Biochemist: The target is an AsnC/Lrp ligand binding domain-containing transcription regulator, or one domain of it: MTKNAGKIYLLINTEIGKERYVRDELRKLEHVNSADMITGRYDIIATLEGESVGEIFATVINSIRAIKGIVRTETNVVFN

The starting binder is an antibody Fv: VH: EVQLQQSGPELVKPGASVKVSCKASGYTYTGYEIYWVKQNHGESLEWIAYIIYAKGEAFYNQKFQGKATVTLDKSSSTAFMHLNSLTSEDSAVYYCARRDLIALFWGQGTLVTVSA VL: QAVVTQESALTTSPGETVTLTCRSSTGTVAAEYDVNWVQEKPDHLFSGLIGVFGERMPGVPARFSGSLTGDKAVLTITGAQTEDEAIYFCALLNEDSAVFGGGTKLTVL

The two are predicted to dock like this:
Amino acid sequence: MTKNAGKIYLLINTEIGKERYVRDELRKLEHVNSADMITGRYDIIATLEGESVGEIFATVINSIRAIKGIVRTETNVVFN
Amino acid sequence: EVQLQQSGPELVKPGASVKVSCKASGYTYTGYEIYWVKQNHGESLEWIAYIIYAKGEAFYNQKFQGKATVTLDKSSSTAFMHLNSLTSEDSAVYYCARRDLIALFWGQGTLVTVSA
Amino acid sequence: QAVVTQESALTTSPGETVTLTCRSSTGTVAAEYDVNWVQEKPDHLFSGLIGVFGERMPGVPARFSGSLTGDKAVLTITGAQTEDEAIYFCALLNEDSAVFGGGTKLTVL
Repeated sequence: MTKNAGKIYLLINTEIGKERYVRDELRKLEHVNSADMITGRYDIIATLEGESVGEIFATVINSIRAIKGIVRTETNVVFN
Repeated sequence: EVQLQQSGPELVKPGASVKVSCKASGYTYTGYEIYWVKQNHGESLEWIAYIIYAKGEAFYNQKFQGKATVTLDKSSSTAFMHLNSLTSEDSAVYYCARRDLIALFWGQGTLVTVSA
Repeated sequence: QAVVTQESALTTSPGETVTLTCRSSTGTVAAEYDVNWVQEKPDHLFSGLIGVFGERMPGVPARFSGSLTGDKAVLTITGAQTEDEAIYFCALLNEDSAVFGGGTKLTVL
């Protein structure tokens, strides 16, 4: 699990009115480098970084799932 | 249940420093913050700072910039607040509070008395 | 920085419904802040009551409820009891700041 080392864009839809809360909770998590509210199809974009994609999700996936107000996520792995 | 245990009361002289500890127990979620709050003699509450557990990153009320420094020791699950250059105006009860997800849990408070 | 205003004192009787309010000087509560309600009982015993989105903290009786409008937060105690005599603070929290109201002293006679 190392061929796309260490960077993910996570696109997130939230429940109406919970965008700021979800953004702020994401910003507290290990491996989350940034989280921003955006316009368009998704409400939030987050960047996650670590030694590998596998390590990132092994560390934070349960914490992300615990955040109230997330409706859906789309994971975009960065490759170079 | 989340429990926060603060260090005991401090009696100190003007100009001294004090370090208050806040030990967290009873939980596994690591996406939380530790808030530090001053309760003044008139019962008002002032936010001093908070620190994000996962990142060790601290944020300060401008009023307490230079007065307070907050840190973490992850190995002991203990947060610290250091207050320097104490005056009688710093005499108060100081609380830590843990915020995770929707919840806010409070320590028992630490009395700091600055007396000549 | 916002100034957060609460009633300084309220008196109620057992069985009565009482509402406590919390307003921001900037007029933006629901959109800008996570709102928490905190109870202080004698000997500086602080307990969280209501968390974000009006969620009751574990063990908090159902008579306590929280609600938001754009410019204020409301704590309602439906059927107040004598043990509810306490000081109630609202806290407006976001990434950059935390602001506490001055606290409402509730007397139950």

Where do they meet?

Structural biologist: On a mostly helical surface around target residues 18–32 and 63–68. Binder residues carry H: or L: for heavy or light chain, target residues have no prefix, and numbering is sequential along each chain. The heavy loops cover Lys28, Glu30, Ser63, Ala66 and Ile67, while the light loops meet Arg20, Tyr21, Arg27 and Lys68. All structures and binding effects here come from computation, not measurement.

Biochemist: Take H:Tyr53Phe/H:Ile102Thr. The tyrosine has no stable partner, and the isoleucine grazes Tyr21. Is binding impaired?

Structural biologist: Not at all; it's predicted to be greatly enhanced, and this becomes the running best. H:Thr102 nestles against Tyr21, H:Arg99 gains a salt bridge to Glu25, and H:Phe53 stays unengaged. Threonine may let the loop settle closer, but neither edit is tested alone.

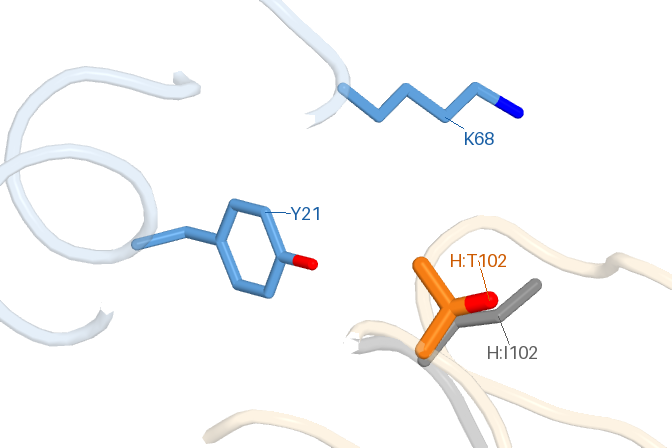
H:Ile102Thr near Tyr21 and Lys68, with the old side chain gray, the new one orange and target residues blue. The close-ups each come from a single predicted structure, whose polar contacts are dashed; the description keeps to bonds found in a majority of the models.

Biochemist: H:Tyr29Ile/H:Ala54Arg/H:Leu101Val changes residues resting on Leu29 and Ser63, on Glu30, and on Ala66 and Ile67, respectively. Where does it land relative to the running best?

Structural biologist: Far below it in predicted binding, with no reliable placement on the target. Smaller side chains at H:29 and H:101 may leave gaps, or arginine may crowd Glu30.

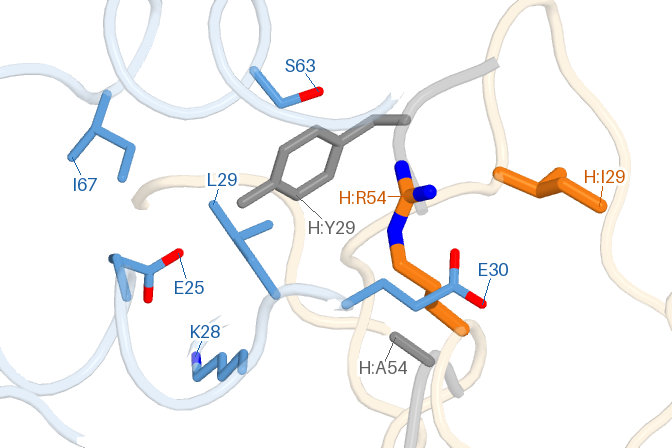
H:Ala54Arg and H:Tyr29Ile near Leu29, Glu30 and Ser63.

Biochemist: In H:Tyr29His/L:Tyr33Phe/L:Asp34Glu, the original heavy residue touches Leu29 and Ser63, while the light pair hold Arg20 by a backbone hydrogen bond and a salt bridge. Is this a better binder?

Structural biologist: No, it's predicted to be much poorer, and its position is uncertain. Histidine may cover less surface, and glutamate's extra length may misplace the charge.

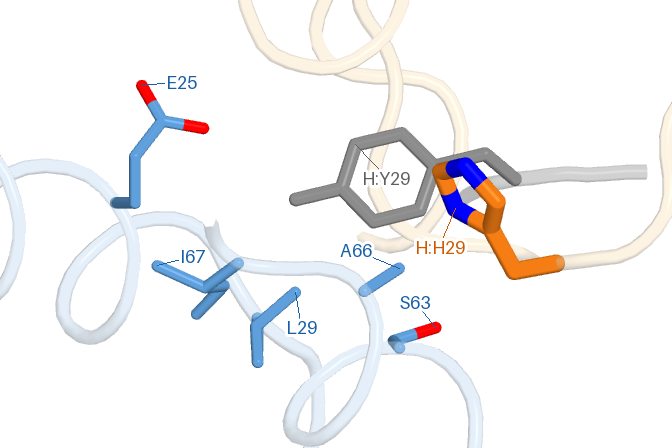
H:Tyr29His near Leu29, Ser63 and Ala66.

Biochemist: H:Arg99 pairs with Glu25 but sits near the similarly charged Lys28, and L:Tyr33 has that backbone bond to Arg20. Summarise the consequence of H:Arg99Tyr/L:Tyr33Phe.

Structural biologist: Reduced binding, as modelled. H:Tyr99 only brushes Glu25 and Lys28, while L:Phe33 keeps the bond. H:Leu101 gains a backbone hydrogen bond to Tyr21, but L:Asp34 now lies near Glu25. Removing a positive charge near those acids may be the cost.

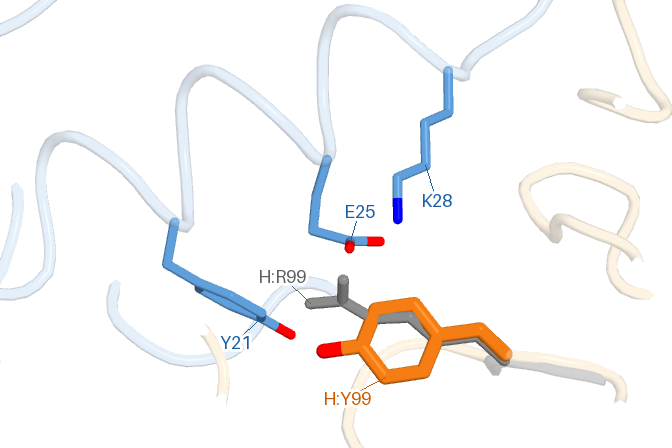
H:Arg99Tyr near Tyr21, Glu25 and Lys28.

Biochemist: Any binding benefit from H:Ala58Thr/L:Leu93Phe/L:Ser97Tyr? The leucine skims Arg20, and the others make no lasting contact.

Structural biologist: Yes, a predicted benefit, so these edits join the running best. None of the new residues steadily touches the target, and H:Arg99 loses its Glu25 bridge, so the contacts don't explain the gain.

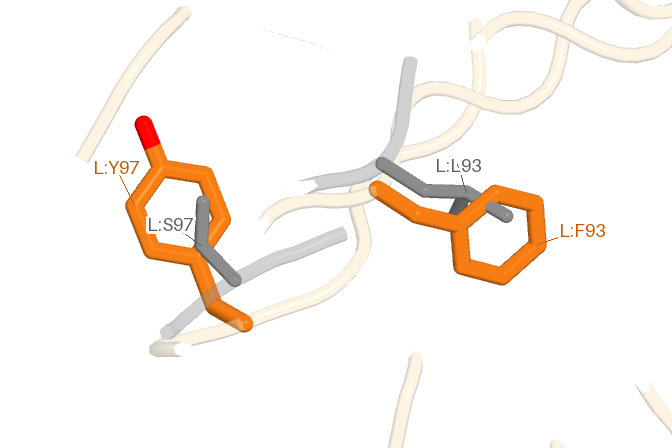
L:Leu93Phe and L:Ser97Tyr, with no target residue close enough to draw.

Biochemist: H:Thr102 now lies against Tyr21 with a backbone hydrogen bond, and L:Glu95 bridges to Arg27 while pressing on Asp24. What happens to binding in H:Thr102Ile/L:Glu95Ser?

Structural biologist: It's expected to stay about level, so the running best stands. Isoleucine keeps the backbone bond without the packing, and serine has no steady partner. Losing attraction to Arg27 may be offset by escaping repulsion from Asp24.

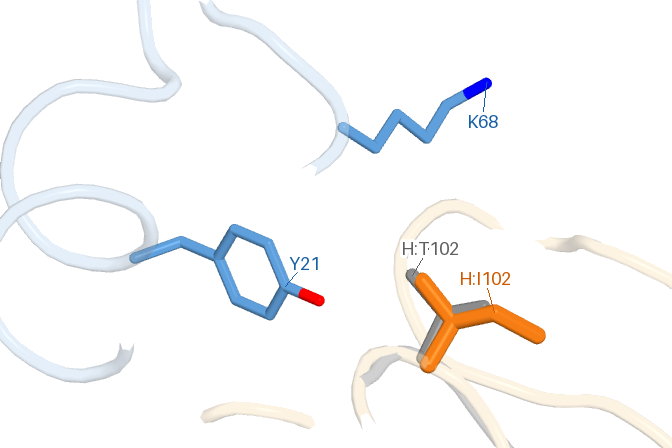
H:Thr102Ile near Tyr21 and Lys68.

Biochemist: In the running best, H:Tyr29 covers Ser63 and Ala66, L:Ala31 makes a backbone hydrogen bond to Arg20, and L:Asp34 sits near Glu25. Does H:Tyr29Phe/L:Ala31Leu/L:Asp34Trp impair binding?

Structural biologist: Yes, severely in the prediction, and no convincing complex forms. Added bulk in the light loop may outweigh any relief from repulsion, though the missing tyrosine hydroxyl could matter too.

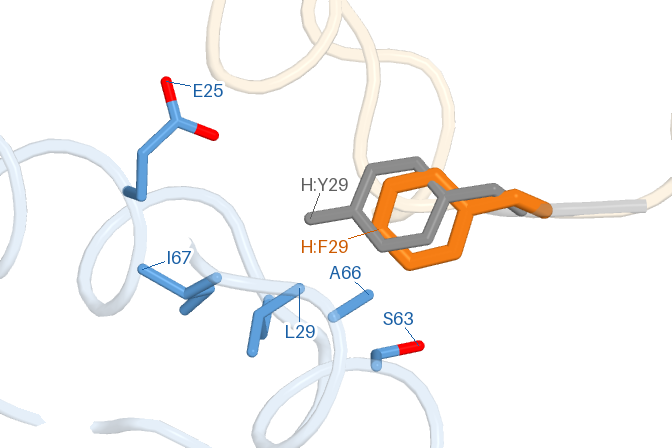
H:Tyr29Phe, overlaid on the earlier design's pose, near Ser63 and Ala66.

Biochemist: H:Tyr29Phe/H:Glu33Asp/L:Phe53Tyr alters that same tyrosine, a glutamate paired with Lys28, and a ring against Lys18, Tyr21 and Lys68. Where does this mutant land?

Structural biologist: Far below the running best, by prediction, with no dependable arrangement. The edits look conservative, but aspartate may fall short of Lys28, and either hydroxyl change could disturb a snug fit.

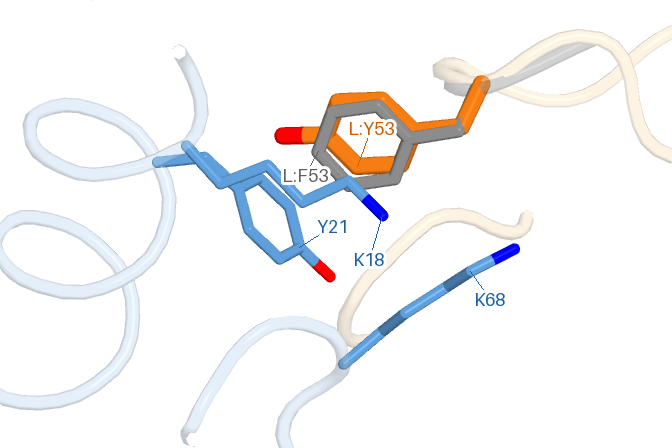
L:Phe53Tyr, overlaid on the earlier design's pose, near Lys18, Tyr21 and Lys68.

Biochemist: H:Gly31 grazes Glu25, Lys28 and Leu29, H:Thr102 holds Tyr21, and L:Tyr33 now lacks a steady partner. Does H:Gly31Leu/H:Thr102Ser/L:Tyr33Thr make a better binder?

Structural biologist: No, a much poorer one as computed. H:Leu31 meets Leu29 and L:Thr33 makes a backbone bond to Arg20, but H:Ser102 hardly reaches Tyr21. H:Tyr29 leaves Ser63, H:Ala54 leaves Glu30, and H:Glu33 nears the like-charged Glu25. Bulk replacing glycine may shift the heavy loops.

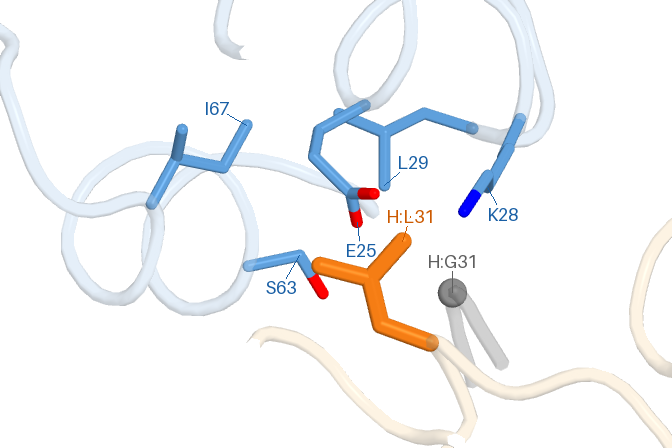
H:Gly31Leu near Glu25, Lys28 and Leu29.

Biochemist: Any benefit from H:Leu101Tyr/L:Tyr33Asp? The leucine sits on Ala66 and Ile67, and L:Tyr33 is unengaged.

Structural biologist: None; it's a large predicted liability. H:Tyr101 keeps that packing and adds a backbone bond to Tyr21, while L:Asp33 finds no partner. However, H:Thr102 loses its hold on Tyr21 and L:Ala31 its bond to Arg20, suggesting that the larger ring or the new charge displaces neighbours.

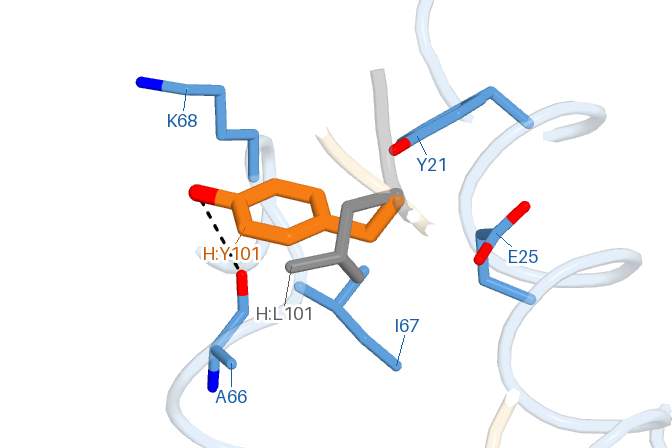
H:Leu101Tyr near Tyr21, Ala66 and Ile67.

Biochemist: L:Asp34Gln/L:Glu95Ser removes one acid near Glu25 and another touching Asp24 and Arg27. What happens to binding?

Structural biologist: It's expected to fall sharply, and the binder has no clear placement. L:Glu95Ser is tolerated alongside H:Thr102Ile, so suspicion falls on L:Asp34Gln, although the aspartate's present contacts don't explain why.

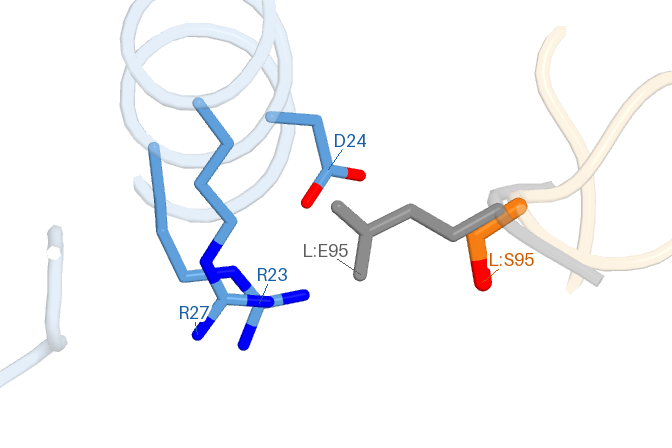
L:Glu95Ser near Arg23, Asp24 and Arg27.

Biochemist: H:Tyr29Ile/L:Phe53Val/L:Glu55Arg replaces the rings on Ser63 and Tyr21, plus the acid paired with Lys68. Is binding impaired?

Structural biologist: Yes, heavily, according to a prediction that yields no trustworthy geometry. Arginine could repel Lys68, and the branched side chains probably cover less than the rings.

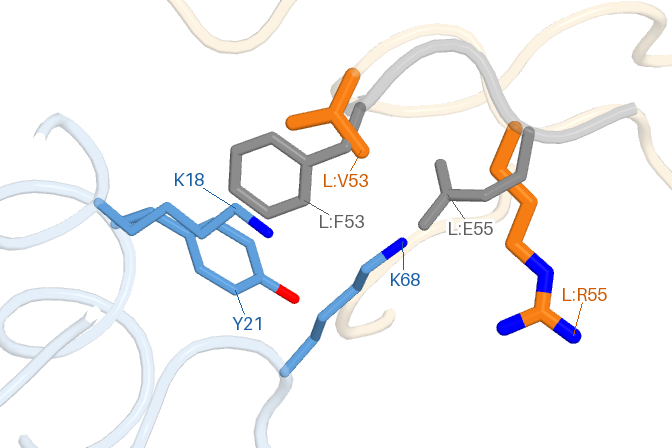
L:Phe53Val and L:Glu55Arg, overlaid on the earlier design's pose, near Lys18, Tyr21 and Lys68.

Biochemist: H:Tyr29Asn/H:Ile52Leu/L:Phe53Ile changes those same rings and the isoleucine against Lys28. Where does it stand against the running best?

Structural biologist: Far below it in computed binding, with the complex unresolved. Lost aromatic surface is again plausible, though leucine's different branching may contribute.

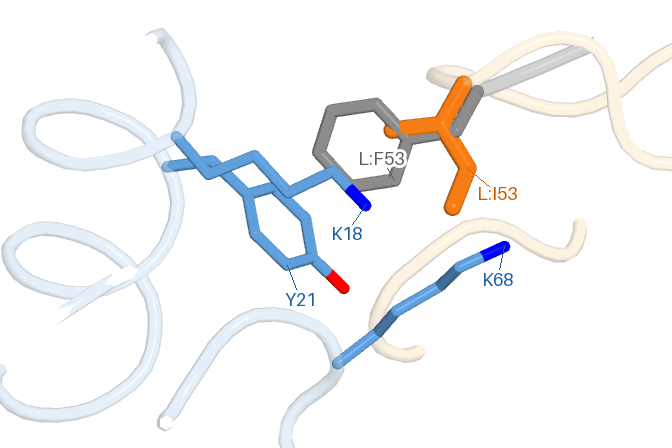
L:Phe53Ile, overlaid on the earlier design's pose, near Lys18, Tyr21 and Lys68.

Biochemist: H:Ile52 leans on Lys28, and H:Leu101 on Ala66 and Ile67. Is H:Ile52Asp/H:Leu101Trp the better binder?

Structural biologist: No, it's predicted to be far poorer, without a settled binding mode. Aspartate could attract lysine's tip but offers little to its hydrocarbon stem, and tryptophan may be too large for its patch.

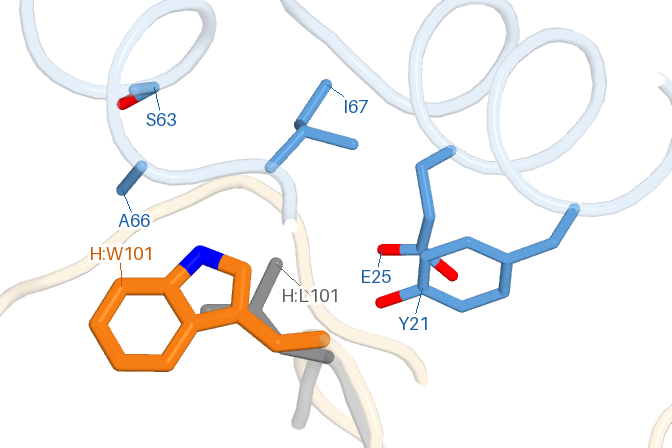
H:Leu101Trp near Tyr21, Ala66 and Ile67.

Biochemist: Summarise the effect of H:Tyr29Glu/H:Leu101Phe/H:Thr102Ile, whose original residues together cover Ser63, Ala66, Ile67 and Tyr21.

Structural biologist: Greatly reduced predicted binding. H:Phe101 spreads over Ser63, Ala66 and Ile67, but H:Glu29 merely skims Asn62 and Ser63. H:Ile102 rests on Lys68 instead of Tyr21, and L:Glu95 stops packing against Asp24. Phenylalanine's extra reach apparently cannot repay the packing lost around it.

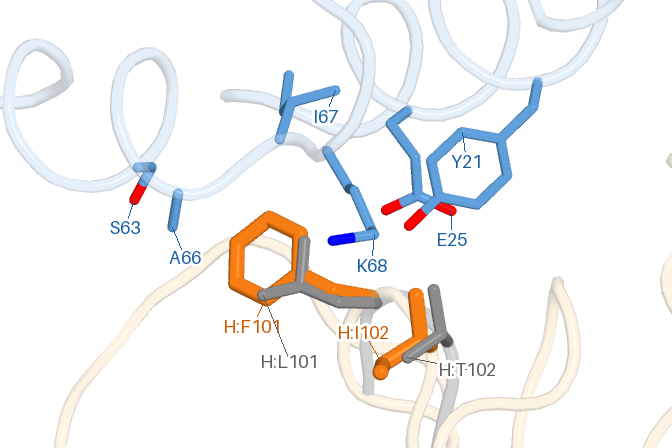
H:Leu101Phe and H:Thr102Ile near Tyr21, Ala66, Ile67 and Lys68.

Biochemist: Any benefit from H:Leu101Phe/L:Glu32Gly/L:Tyr33Ile? The leucine covers Ala66 and Ile67, the glutamate brushes Arg20, and the tyrosine has no regular contact.

Structural biologist: None; it's modelled as a major liability, with no credible docking. A ring at H:101 may again fit badly, or glycine may loosen the light loop.

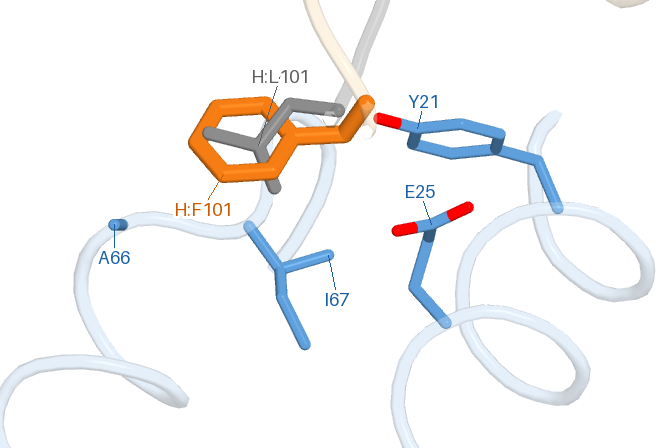
H:Leu101Phe near Tyr21, Ala66 and Ile67.

Biochemist: H:Gly31 lies beside Glu25, Lys28 and Leu29, while H:Lys55 hydrogen-bonds to the backbone of Arg27 and Val32. What happens with H:Gly31Asp/H:Lys55Arg?

Structural biologist: Binding is expected to drop steeply, and the new contacts are too uncertain to read. Aspartate may crowd the site or repel Glu25, and arginine's broad tip may not fit where lysine's does.

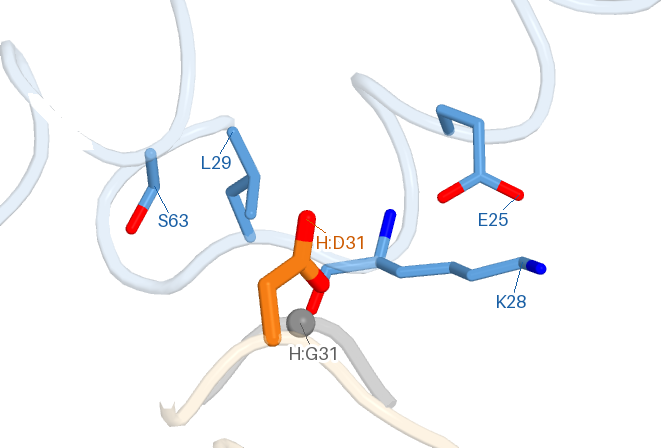
H:Gly31Asp, overlaid on the earlier design's pose, near Glu25, Lys28 and Leu29.

Biochemist: H:Thr30 grazes Ser63, H:Ala54 rests on Glu30, and H:Thr102 holds Tyr21. Is binding impaired by H:Thr30Tyr/H:Ala54Gly/H:Thr102Gln?

Structural biologist: Yes, badly, the prediction says. H:Tyr30 meets Thr59 and forms backbone hydrogen bonds with Glu30 and Ser63, H:Tyr29 and H:Lys55 reach Leu29, and H:Lys74 bridges to Glu30. Yet H:Gly54 and H:Gln102 scarcely touch the old partners. The added contacts may reflect a shifted, less favorable fit.

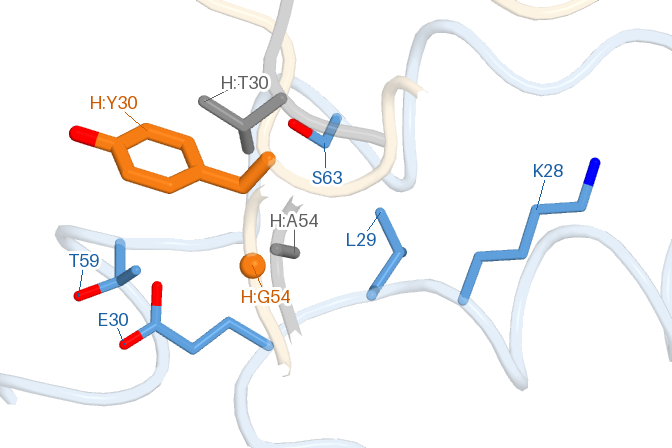
H:Thr30Tyr and H:Ala54Gly near Glu30, Thr59 and Ser63.

Biochemist: Which design comes out best overall?

Structural biologist: The one combining H:Tyr53Phe/H:Ile102Thr with H:Ala58Thr/L:Leu93Phe/L:Ser97Tyr. It is predicted to bind far better than the start, with moderate confidence in its interface. Its sequence is: VH: EVQLQQSGPELVKPGASVKVSCKASGYTYTGYEIYWVKQNHGESLEWIAYIIFAKGETFYNQKFQGKATVTLDKSSSTAFMHLNSLTSEDSAVYYCARRDLTALFWGQGTLVTVSA VL: QAVVTQESALTTSPGETVTLTCRSSTGTVAAEYDVNWVQEKPDHLFSGLIGVFGERMPGVPARFSGSLTGDKAVLTITGAQTEDEAIYFCALFNEDYAVFGGGTKLTVL

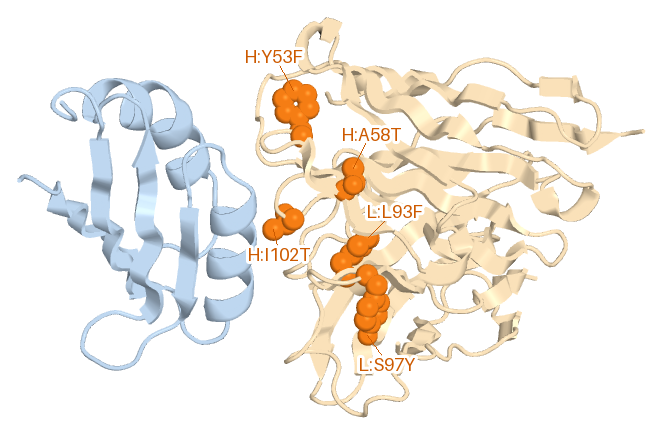
The whole final complex, with the target pale blue, the binder pale orange and side chains that differ from the start as orange spheres.

Biochemist: So what does this target want from a binder?

Structural biologist: The predictions favor closely fitted packing: tyrosine at H:29 over Ser63 and Ala66, leucine at H:101 on Ala66 and Ile67, and L:Val52, L:Phe53 and H:Thr102 around Tyr21. Isoleucine at H:102 is tolerated in one combination. They also favor H:Ile52 and an acid at H:33 against Lys28, an acid at L:55 for Lys68, lysine at H:55 for the target backbone, and small residues at H:31 and H:54.

They disfavor mutants that put rings at H:101, replace H:Tyr29 or L:Phe53, or change L:Asp34, despite its acidic neighbour. Because the edits always come in groups, each preference is an inference. The predicted gains come with changes at the fringe of the interface or beyond it, leaving the central side chains in place.